# Mutating a helical minibinder against a cupin domain

The surface this binder covers is mostly β-strand, a patch of aromatic and aliphatic side chains bordered by arginines, glutamates and a histidine. It belongs to a cupin type-2 domain-containing protein from Alphaproteobacteria, and the 92-residue minibinder lays its first two helices across it.

Target sequence: MMKAERRLQPVKDASHLYEVERRDRHAERPGFRISELQLSPTQTVPWHFHTNISDTFYVLEGEMRLFLQQPKEEVRLGVGQSYVAVAGRPHLVTNAGKSSLTFLILQGVGEYDYVPLV

Starting binder: GQSRFLRRVMIIFRLLLNTLMTDPESADTMREVMEQIYKKKLREAREAGNEEDVRYLKKLYRAIKRVARRIVRRIRRPPPPPPPPSPPSPPR

This is the structural model for those sequences.
Amino acid sequence: MMKAERRLQPVKDASHLYEVERRDRHAERPGFRISELQLSPTQTVPWHFHTNISDTFYVLEGEMRLFLQQPKEEVRLGVGQSYVAVAGRPHLVTNAGKSSLTFLILQGVGEYDYVPLV
Amino acid sequence: GQSRFLRRVMIIFRLLLNTLMTDPESADTMREVMEQIYKKKLREAREAGNEEDVRYLKKLYRAIKRVARRIVRRIRRPPPPPPPPSPPSPPR
């Protein structure tokens, strides 16, 4: 109830909002970050968008099933494939496989936020 | 083949070069990010005692910097000069 209303507020650090198997920060500075995430078959990065930055996803292991809106779209990414969720575009990151999904996420260039939609 | 460590670093640098190509105003940011990654990965390789990874990483980073400088120079290349004006028509 109160917690549901608060998940719509933007945050500057989303690391506490969902669980992953592994998160490695390769670099971070104002305006740009690059991280490596590993998701189990049941873990997701929940529905969200970023106000000012784009997310570039690059799959290292496994298969990503990426859901987007505005417009509605579903994208599957295998190893070595990438996709850009532009600023303002809602998206949900899921694991399409039965083993861990490992991917890089590049975030920038611009002021980072995370706007949860669930 | 190359180690899993070095392959991961090469992928990361390639993605950063692609970012620079598509967003040339990011040149200063990308230079700082690439240096930060290089220093972090160099430290990791040294702590692991892997002298071959250290040597290869140094060579790789020099090559990456050369490519990045070429990208910046290509983007900032001055426009070609306008074509010379057509010769004036002969007087009547």
């Amino acid at each position: 109830m109160m917690k549901a209303e608060r998940r719509l507020q933007p945050v500057k650090d989303a690391s506490h909002l969902y669980e992953v198997e592994r998160r490695d920060r390769h670099a971070e500075r104002p305006g740009f970050r690059i991280s490596e995430l590993q998701l189990s078959p049941t873990q997701t990065v929940p529905w969200h968008f970023h106000t000012n930055i784009s997310d570039t996803f690059y799959v290292l292991e496994g298969e990503m099933r990426l859901f987007l809106q505005q417009p509605k779209e579903e994208v599957r990414l295998g190893v070595g494939q990438s996709y850009v969720a532009v600023a303002g575009r809602p998206h949900l990151v899921t694991n399409a496989g039965k083993s861990s999904l490992t991917f890089l996420i590049l975030q920038g260039v611009g002021e980072y936020d995370y706007v949860p939609l669930v | 083949g190359q180690s899993r460590f070095l392959r991961r670093v090469m992928i990361i640098f390639r993605l950063l070069l692609n970012t620079l190509m598509t967003d040339p105003e990011s040149a200063d940011t990308m230079r700082e990010v690439m240096e930060q990654i290089y220093k972090k990965k160099l430290r990791e390789a040294r702590e692991a005692g892997n002298e071959e990874d250290v040597r290869y990483l140094k060579k790789l980073y020099r090559a990456i910097k050369r490519v990045a400088r070429r990208i910046v120079r290509r983007i900032r290349r001055p426009p070609p000069p306008p074509p010379p004006p057509s010769p004036p028509s002969p007087p009547r």

All structures and binding changes here are computational predictions, not experimental observations. Each design is built on, and compared with, the best one so far, called the working design. Mutations always refer to the binder.

## I12A+V33A+K40E

In helix 1, Ile12 packs against the target's His26, Ile34 and Leu104. In helix 2, Val33 rests on target Arg29 and Phe32, while Lys40 grazes target Arg25 and His26. The model suggests that these mutations greatly loosen binding. No reliable pose emerges. Shrinking two hydrophobic side chains probably costs packing, though the charge reversal may also contribute.

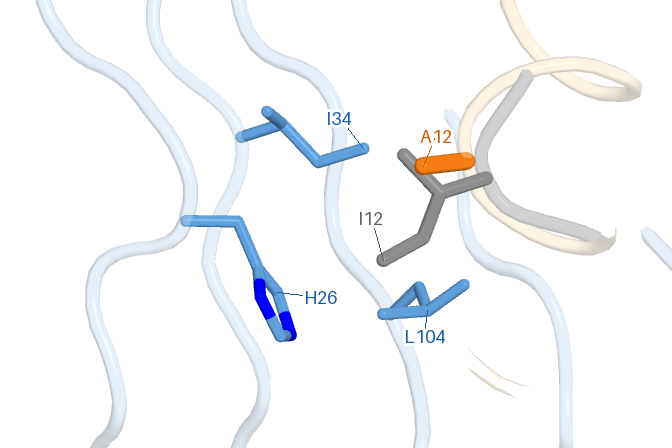
I12A overlaid on the earlier pose, with the old side chain gray, the new one orange, and target His26, Ile34 and Leu104 blue. In every panel, a dashed line is a polar contact in that particular model; the description keeps to bonds found in a majority of the models.

## I12V

This mutation takes one carbon from Ile12, the side chain between target His26, Ile34 and Leu104. The predicted interaction is severely undermined. Val12 keeps the two aliphatic partners but loses His26, and a new salt bridge from binder Lys40 to target Asp24 does not compensate. The site appears to need more reach than valine has.

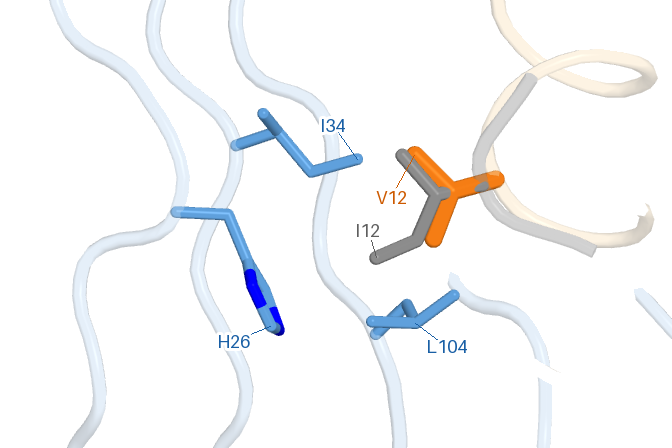
I12V with target His26, Ile34 and Leu104.

## M30K+Q36E+V67E

In helix 2, Met30 packs on target Phe32, and Gln36 touches target Ala27 and hydrogen-bonds to the backbone of target Glu28. Val67, in helix 3, has no lasting target contact. Think of this set as a predicted downgrade. Glu36 keeps the hydrogen bond and gains a salt bridge to target Arg29, but leaves Ala27, while Lys30 only brushes Phe32. The lost packing may outweigh the new ion pair.

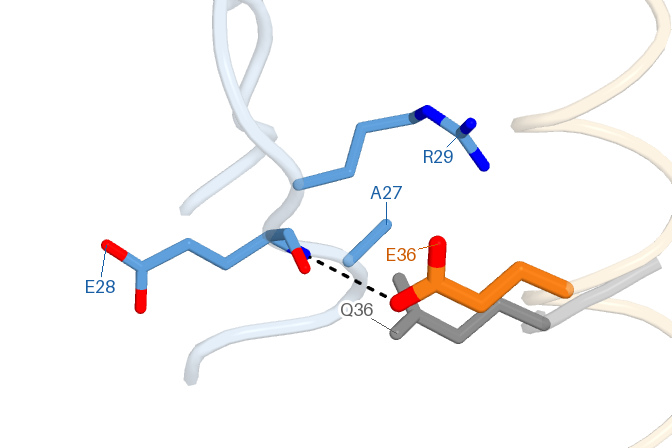
Q36E with target Ala27, Glu28 and Arg29.

## V33Y

Val33 sits against target Arg29 and Phe32. The tyrosine variant is predicted to lower affinity sharply. Tyr33 keeps both partners, but binder Gln36 comes off target Ala27, and binder Leu15 shifts from target Leu106 to Leu104. The large ring probably disturbs how both helices sit.

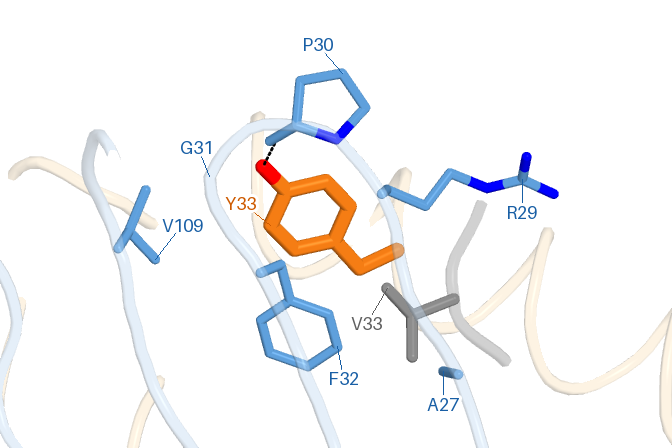
V33Y with target Ala27, Arg29, Phe32 and neighbors.

## R4N+I12M+V33E

Arg4, early in helix 1, forms a salt bridge with target Glu61, while Ile12 and Val33 cover the hydrophobic patch. With these mutations installed, the binder is expected to be far inferior. The model cannot place it with confidence. A carboxylate against target Phe32 is a plausible culprit, but the three effects cannot be separated.

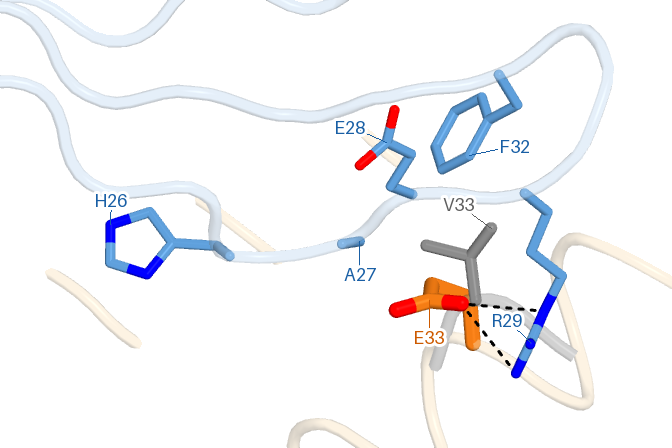
V33E with target His26, Ala27, Glu28, Arg29 and Phe32.

## R8Y+L15W+K40S

In helix 1, Arg8 pairs with target Glu36, packs on target Leu60 and lies near the like-charged target Arg22. Leu15 rests on target Tyr58 and Leu106, and Lys40 is peripheral. The predicted interface is worse than the working design's. Trp15 leaves Tyr58 and spreads over target Phe32, Ile34, Thr56 and Leu106 through Gly108. Tyr8 still packs, Ser40 loses touch, and the salt bridges to target Glu36 and Glu61 disappear. Broader contact apparently cannot replace the original fit.

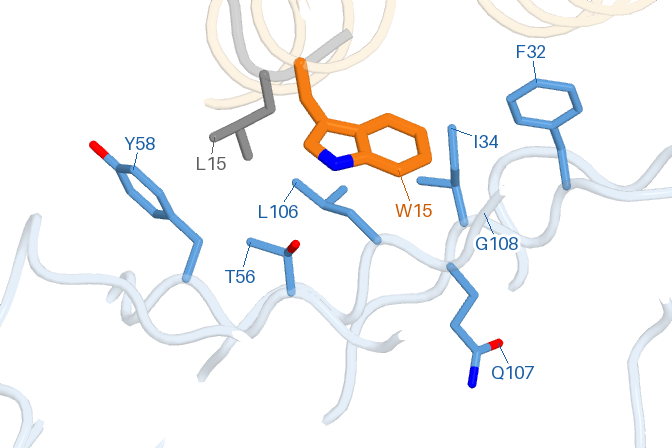
L15W with target Phe32, Ile34, Tyr58, Leu106 and neighbors.

## I11F

Ile11, in helix 1, packs on target Tyr58 and Leu60. The modeled complex suggests that phenylalanine here loosens binding greatly. Phe11 keeps both partners, while binder Ile12 loses target Ile34 and residues farther along the helix gain contacts. The ring may displace the helix, but the contacts do not explain so large a drop.

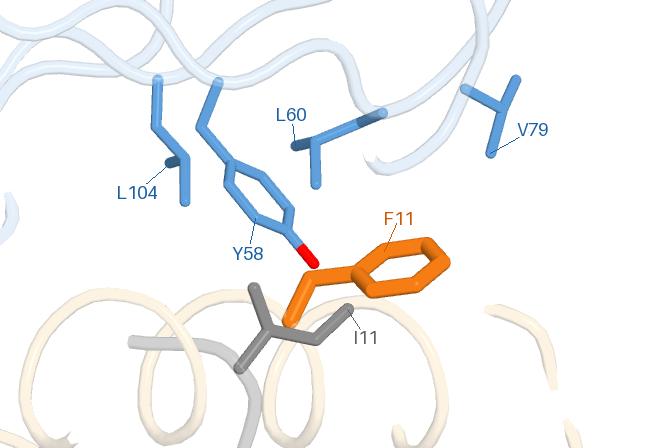
I11F with target Tyr58, Leu60, Val79 and Leu104.

## R8F+I11V+E32R

Arg8 pairs with target Glu36, Ile11 rests on target Tyr58 and Leu60, and Glu32 in helix 2 pairs with target Arg29. The computed interaction is badly undermined, with no dependable pose. Removing both ion pairs and setting one arginine against another could account for this, as could the smaller side chain at position 11.

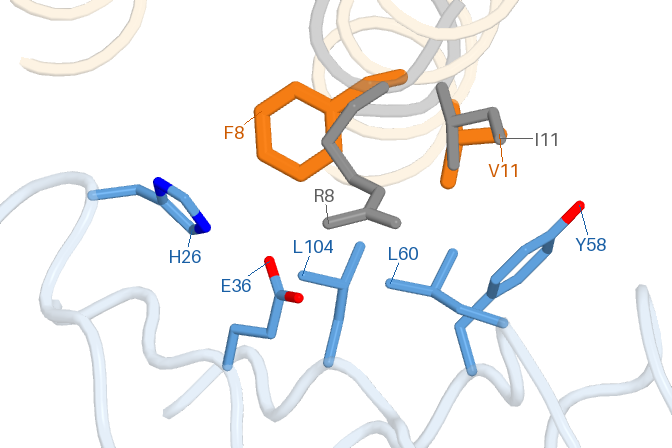
R8F+I11V with target His26, Glu36, Tyr58, Leu60 and Leu104.

## R4Y+S26R+K41L

Arg4 pairs with target Glu61, the binder's loop residue Ser26 skims target Val109, and Lys41 in helix 2 hydrogen-bonds to target His26. This combination is a large predicted downgrade. No convincing complex forms in the model. Two polar contacts are removed and the loop gains a bulky charge, but which matters is unclear.

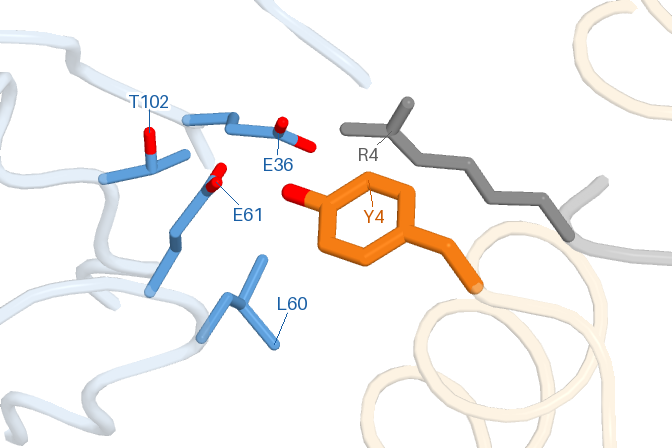
R4Y with target Glu36, Leu60, Glu61 and Thr102.

## R8K

Arg8 lies between the target's Glu36, Leu60 and Arg22. The lysine variant is predicted to enhance affinity. Lys8 keeps the Glu36 salt bridge and, in this model, sits clear of Arg22 and Leu60. Binder Leu16 takes over target Ile34 from Ile12, while binder Ile11 leaves Leu60 and the Arg4 salt bridge lapses. The compact amine may fit better beside Arg22 than a guanidinium does, though the contacts do not settle this. R8K joins the working design.

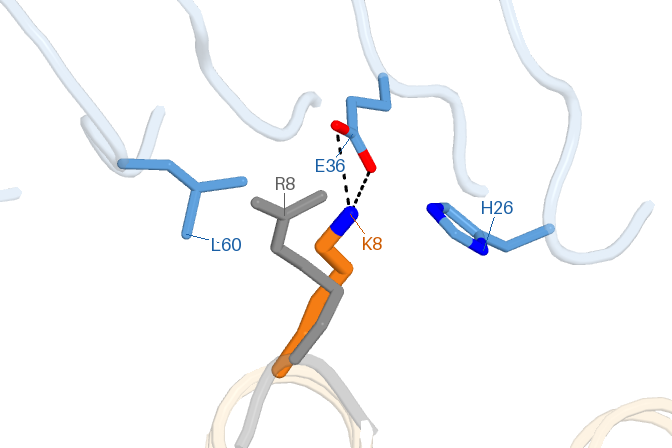
R8K with target His26, Glu36 and Leu60.

## K8L+L15E+E32D

Lys8 pairs with target Glu36, Leu15 covers target Tyr58 and Leu106, and Glu32 pairs with target Arg29. With all three changed, the binder is expected to be far weaker. Its placement becomes uncertain. Burying an acid at position 15 while removing the charge at position 8 is a likely explanation.

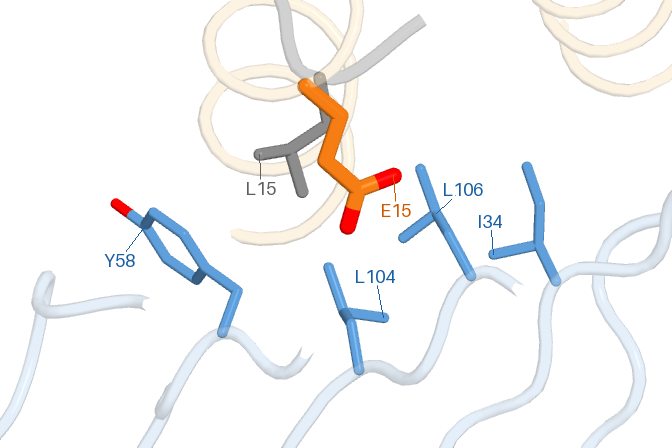
L15E overlaid on the earlier pose, with target Ile34, Tyr58, Leu104 and Leu106.

## I12M+T19D+D23K

Ile12 now packs on target His26 and Leu104. Thr19, farther along helix 1, lightly touches target Phe32, Leu106 and Val109, and the binder's loop residue Asp23 skims that same valine. The modeled interface is worse than the working design's. Met12 holds only His26, and Asp19 and Lys23 stay marginal. An aspartate beside hydrophobic groups may be costly, even though binder Arg4 regains its salt bridge.

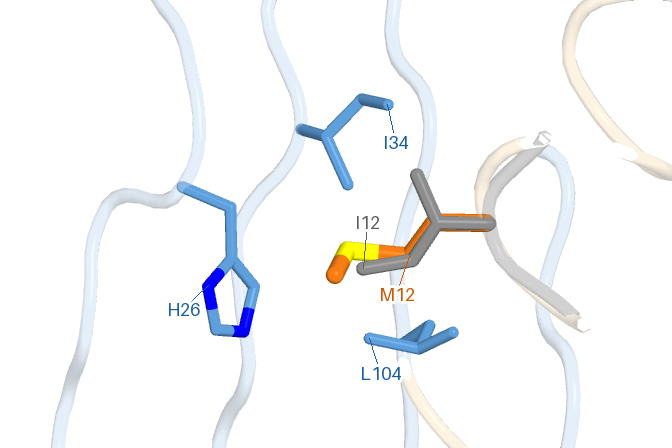
I12M with target His26, Ile34 and Leu104.

## L15M+E32K+K41E

Leu15 packs on target Tyr58 and Leu106, Glu32 pairs with target Arg29, and Lys41 bonds to target His26. The model suggests much looser binding and offers no trustworthy pose. Lys32 would face a like charge in Arg29, a reasonable suspect, but the other mutations are not tested alone.

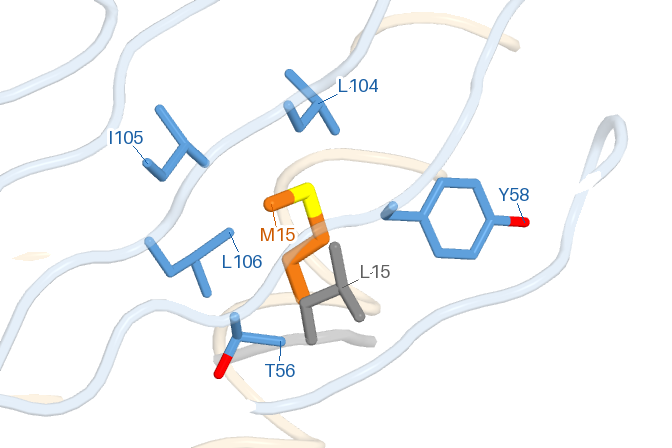
L15M overlaid on the earlier pose, with target Tyr58, Leu104, Leu106 and neighbors.

## P85A

Pro85 lies in the binder's proline-rich tail and has no persistent target contact. The predicted interaction is essentially undisturbed. Ala85 also stays off the target, which probably explains the indifference. The working design keeps its proline.

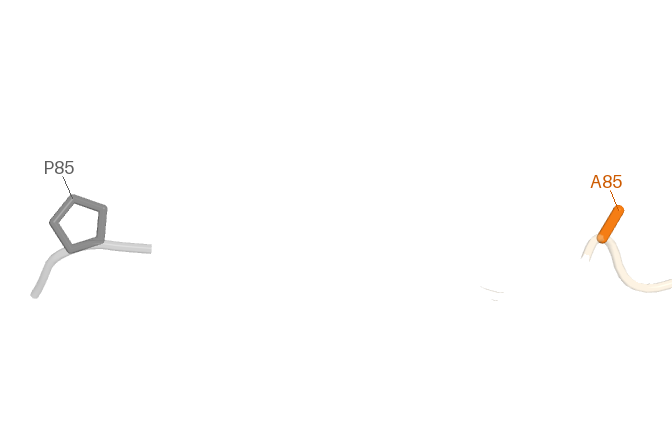
P85A with the old binder overlaid on the new pose, and no target residue near enough to draw.

## K8E

Lys8 forms a salt bridge with target Glu36. Reversing its charge is a large predicted downgrade. Glu8 packs on target Leu60 but puts its carboxylate near that of Glu36. Since this is the only mutation, exchanging attraction for repulsion is the likely cause.

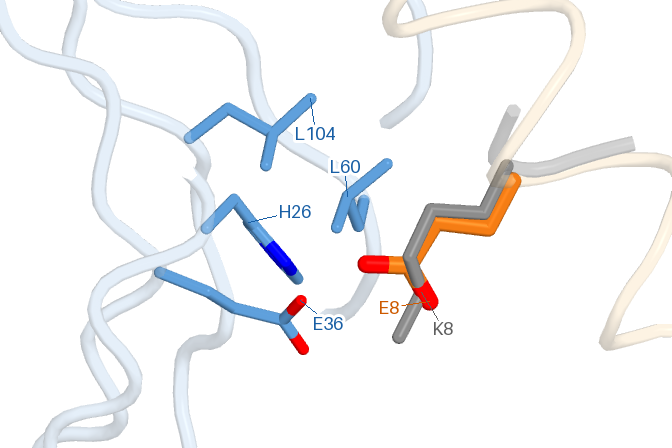
K8E with target His26, Glu36, Leu60 and Leu104.

## I12M+T19I+K41F

Ile12 contacts target His26 and Leu104, Thr19 hovers near target Phe32, and Lys41 hydrogen-bonds to His26. This variant is predicted to enhance affinity. Met12 spans the target's His26, Ile34 and Leu104, and Ile19 packs on Phe32. Phe41 packs against His26, which now hydrogen-bonds to binder Lys40.

Fuller hydrophobic coverage probably helps. I12M also appears in two designs with weaker predicted binding, so its value may depend on its companions, and no single mutation can take the credit. All three join the working design.

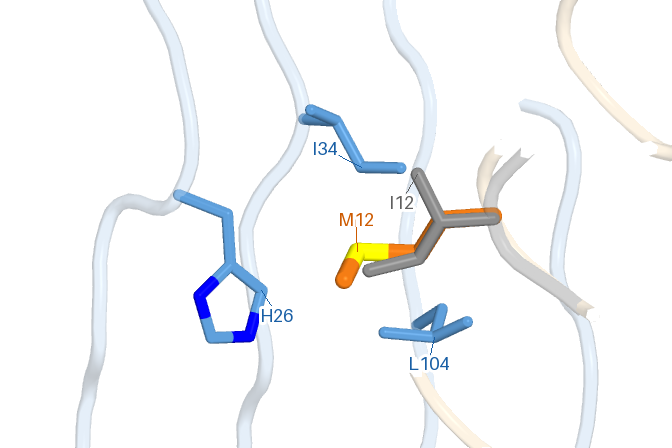
I12M with target His26, Ile34 and Leu104.

## M30N

Met30 packs on target Phe32. With asparagine installed, the binder is expected to be inferior. Asn30 still touches the ring, while binder Leu16 replaces Leu15 on target Leu106. A short polar amide is probably a poorer partner for an aromatic ring than methionine, in keeping with the earlier design containing M30K.

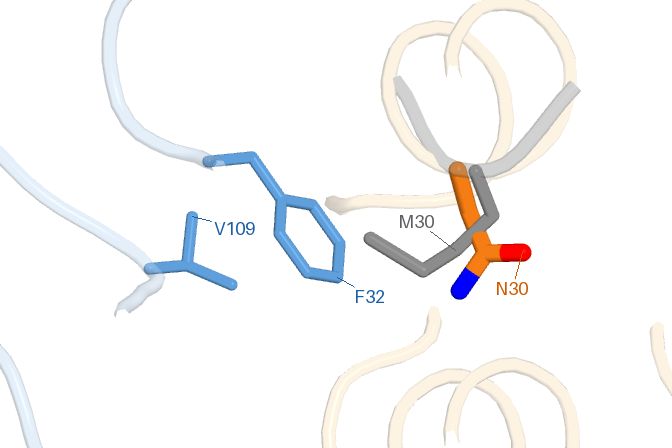
M30N with target Phe32 and Val109.

## M12L+Q36Y+F41Y

Met12 spans target His26, Ile34 and Leu104, and Phe41 also packs on His26. Gln36 touches target Ala27 and Arg29 and bonds to the target's Glu28 backbone. The predicted interface is about equal to the working design's. Leu12 loses Ile34, Tyr36 keeps the packing without the hydrogen bond, and Tyr41 hydrogen-bonds to His26. Binder Glu32 loses its salt bridge, while binder Leu16 and Thr29 gain target Leu106 and Val109, respectively. Gains and losses may cancel, and the working design stays unchanged.

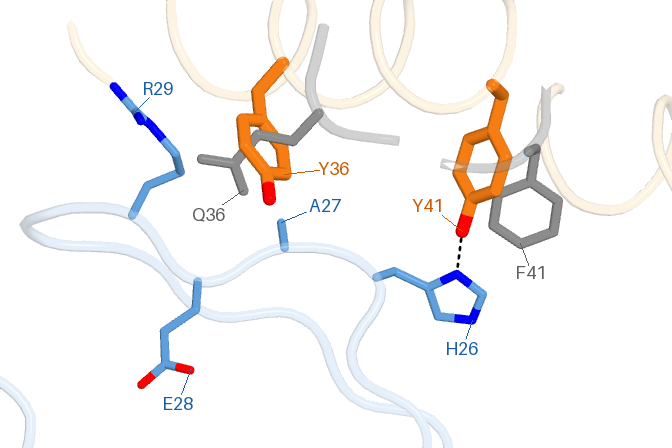
Q36Y+F41Y with target His26, Ala27, Glu28 and Arg29.

## L15A+E32T+F41E

Leu15 covers target Tyr58 and Leu106, Glu32 pairs with target Arg29, and Phe41 packs on target His26. The model suggests that these mutations loosen binding drastically. It finds no reliable pose, plausibly because both helices lose packing and an ion pair goes too.

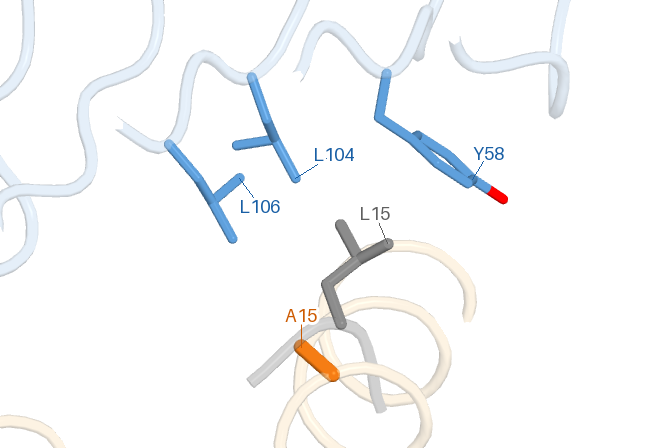
L15A overlaid on the earlier pose, with target Tyr58, Leu104 and Leu106.

## The resulting binder

The best design overall is R8K+I12M+T19I+K41F. It is predicted to bind better than the starting design, and its interface is modeled with confidence.

Final sequence: GQSRFLRKVMIMFRLLLNILMTDPESADTMREVMEQIYKKFLREAREAGNEEDVRYLKKLYRAIKRVARRIVRRIRRPPPPPPPPSPPSPPR

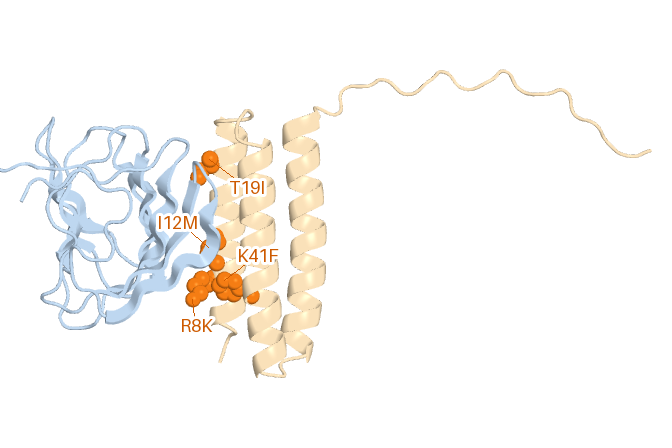
The final complex, with the target pale blue, the binder pale orange and the mutated side chains as orange spheres.

## What this target wants

The predictions favor a closely fitted hydrophobic face. On helix 1, that means Ile11 and Leu15 against target Tyr58, with Leu15 also reaching target Leu106. Position 12 needs a nonpolar side chain long enough to reach target His26, and isoleucine, methionine and leucine can each serve in a suitable context. The target's Phe32 is surrounded by binder Leu16, Ile19, Thr29, Met30 and Val33. An aromatic residue at binder position 41 suits target His26, though the evidence comes only from combined mutations.

At the rim, the predictions favor a positive charge at position 8 facing target Glu36, with lysine ahead of arginine. In the final model Lys8 is back near target Arg22, so escaping that charge cannot be the whole explanation. Binder Arg14 hydrogen-bonds to target Tyr58 but is never varied. Binder Glu32 complements target Arg29, although that salt bridge and the one from Arg4 can each lapse without a net predicted loss.

The clearest things to avoid, judging by single mutations in the model, are an acid at position 8, valine at 12, phenylalanine at 11, tyrosine at 33 and asparagine at 30. Combined mutations also caution against acids on the hydrophobic face and a positive charge at position 32.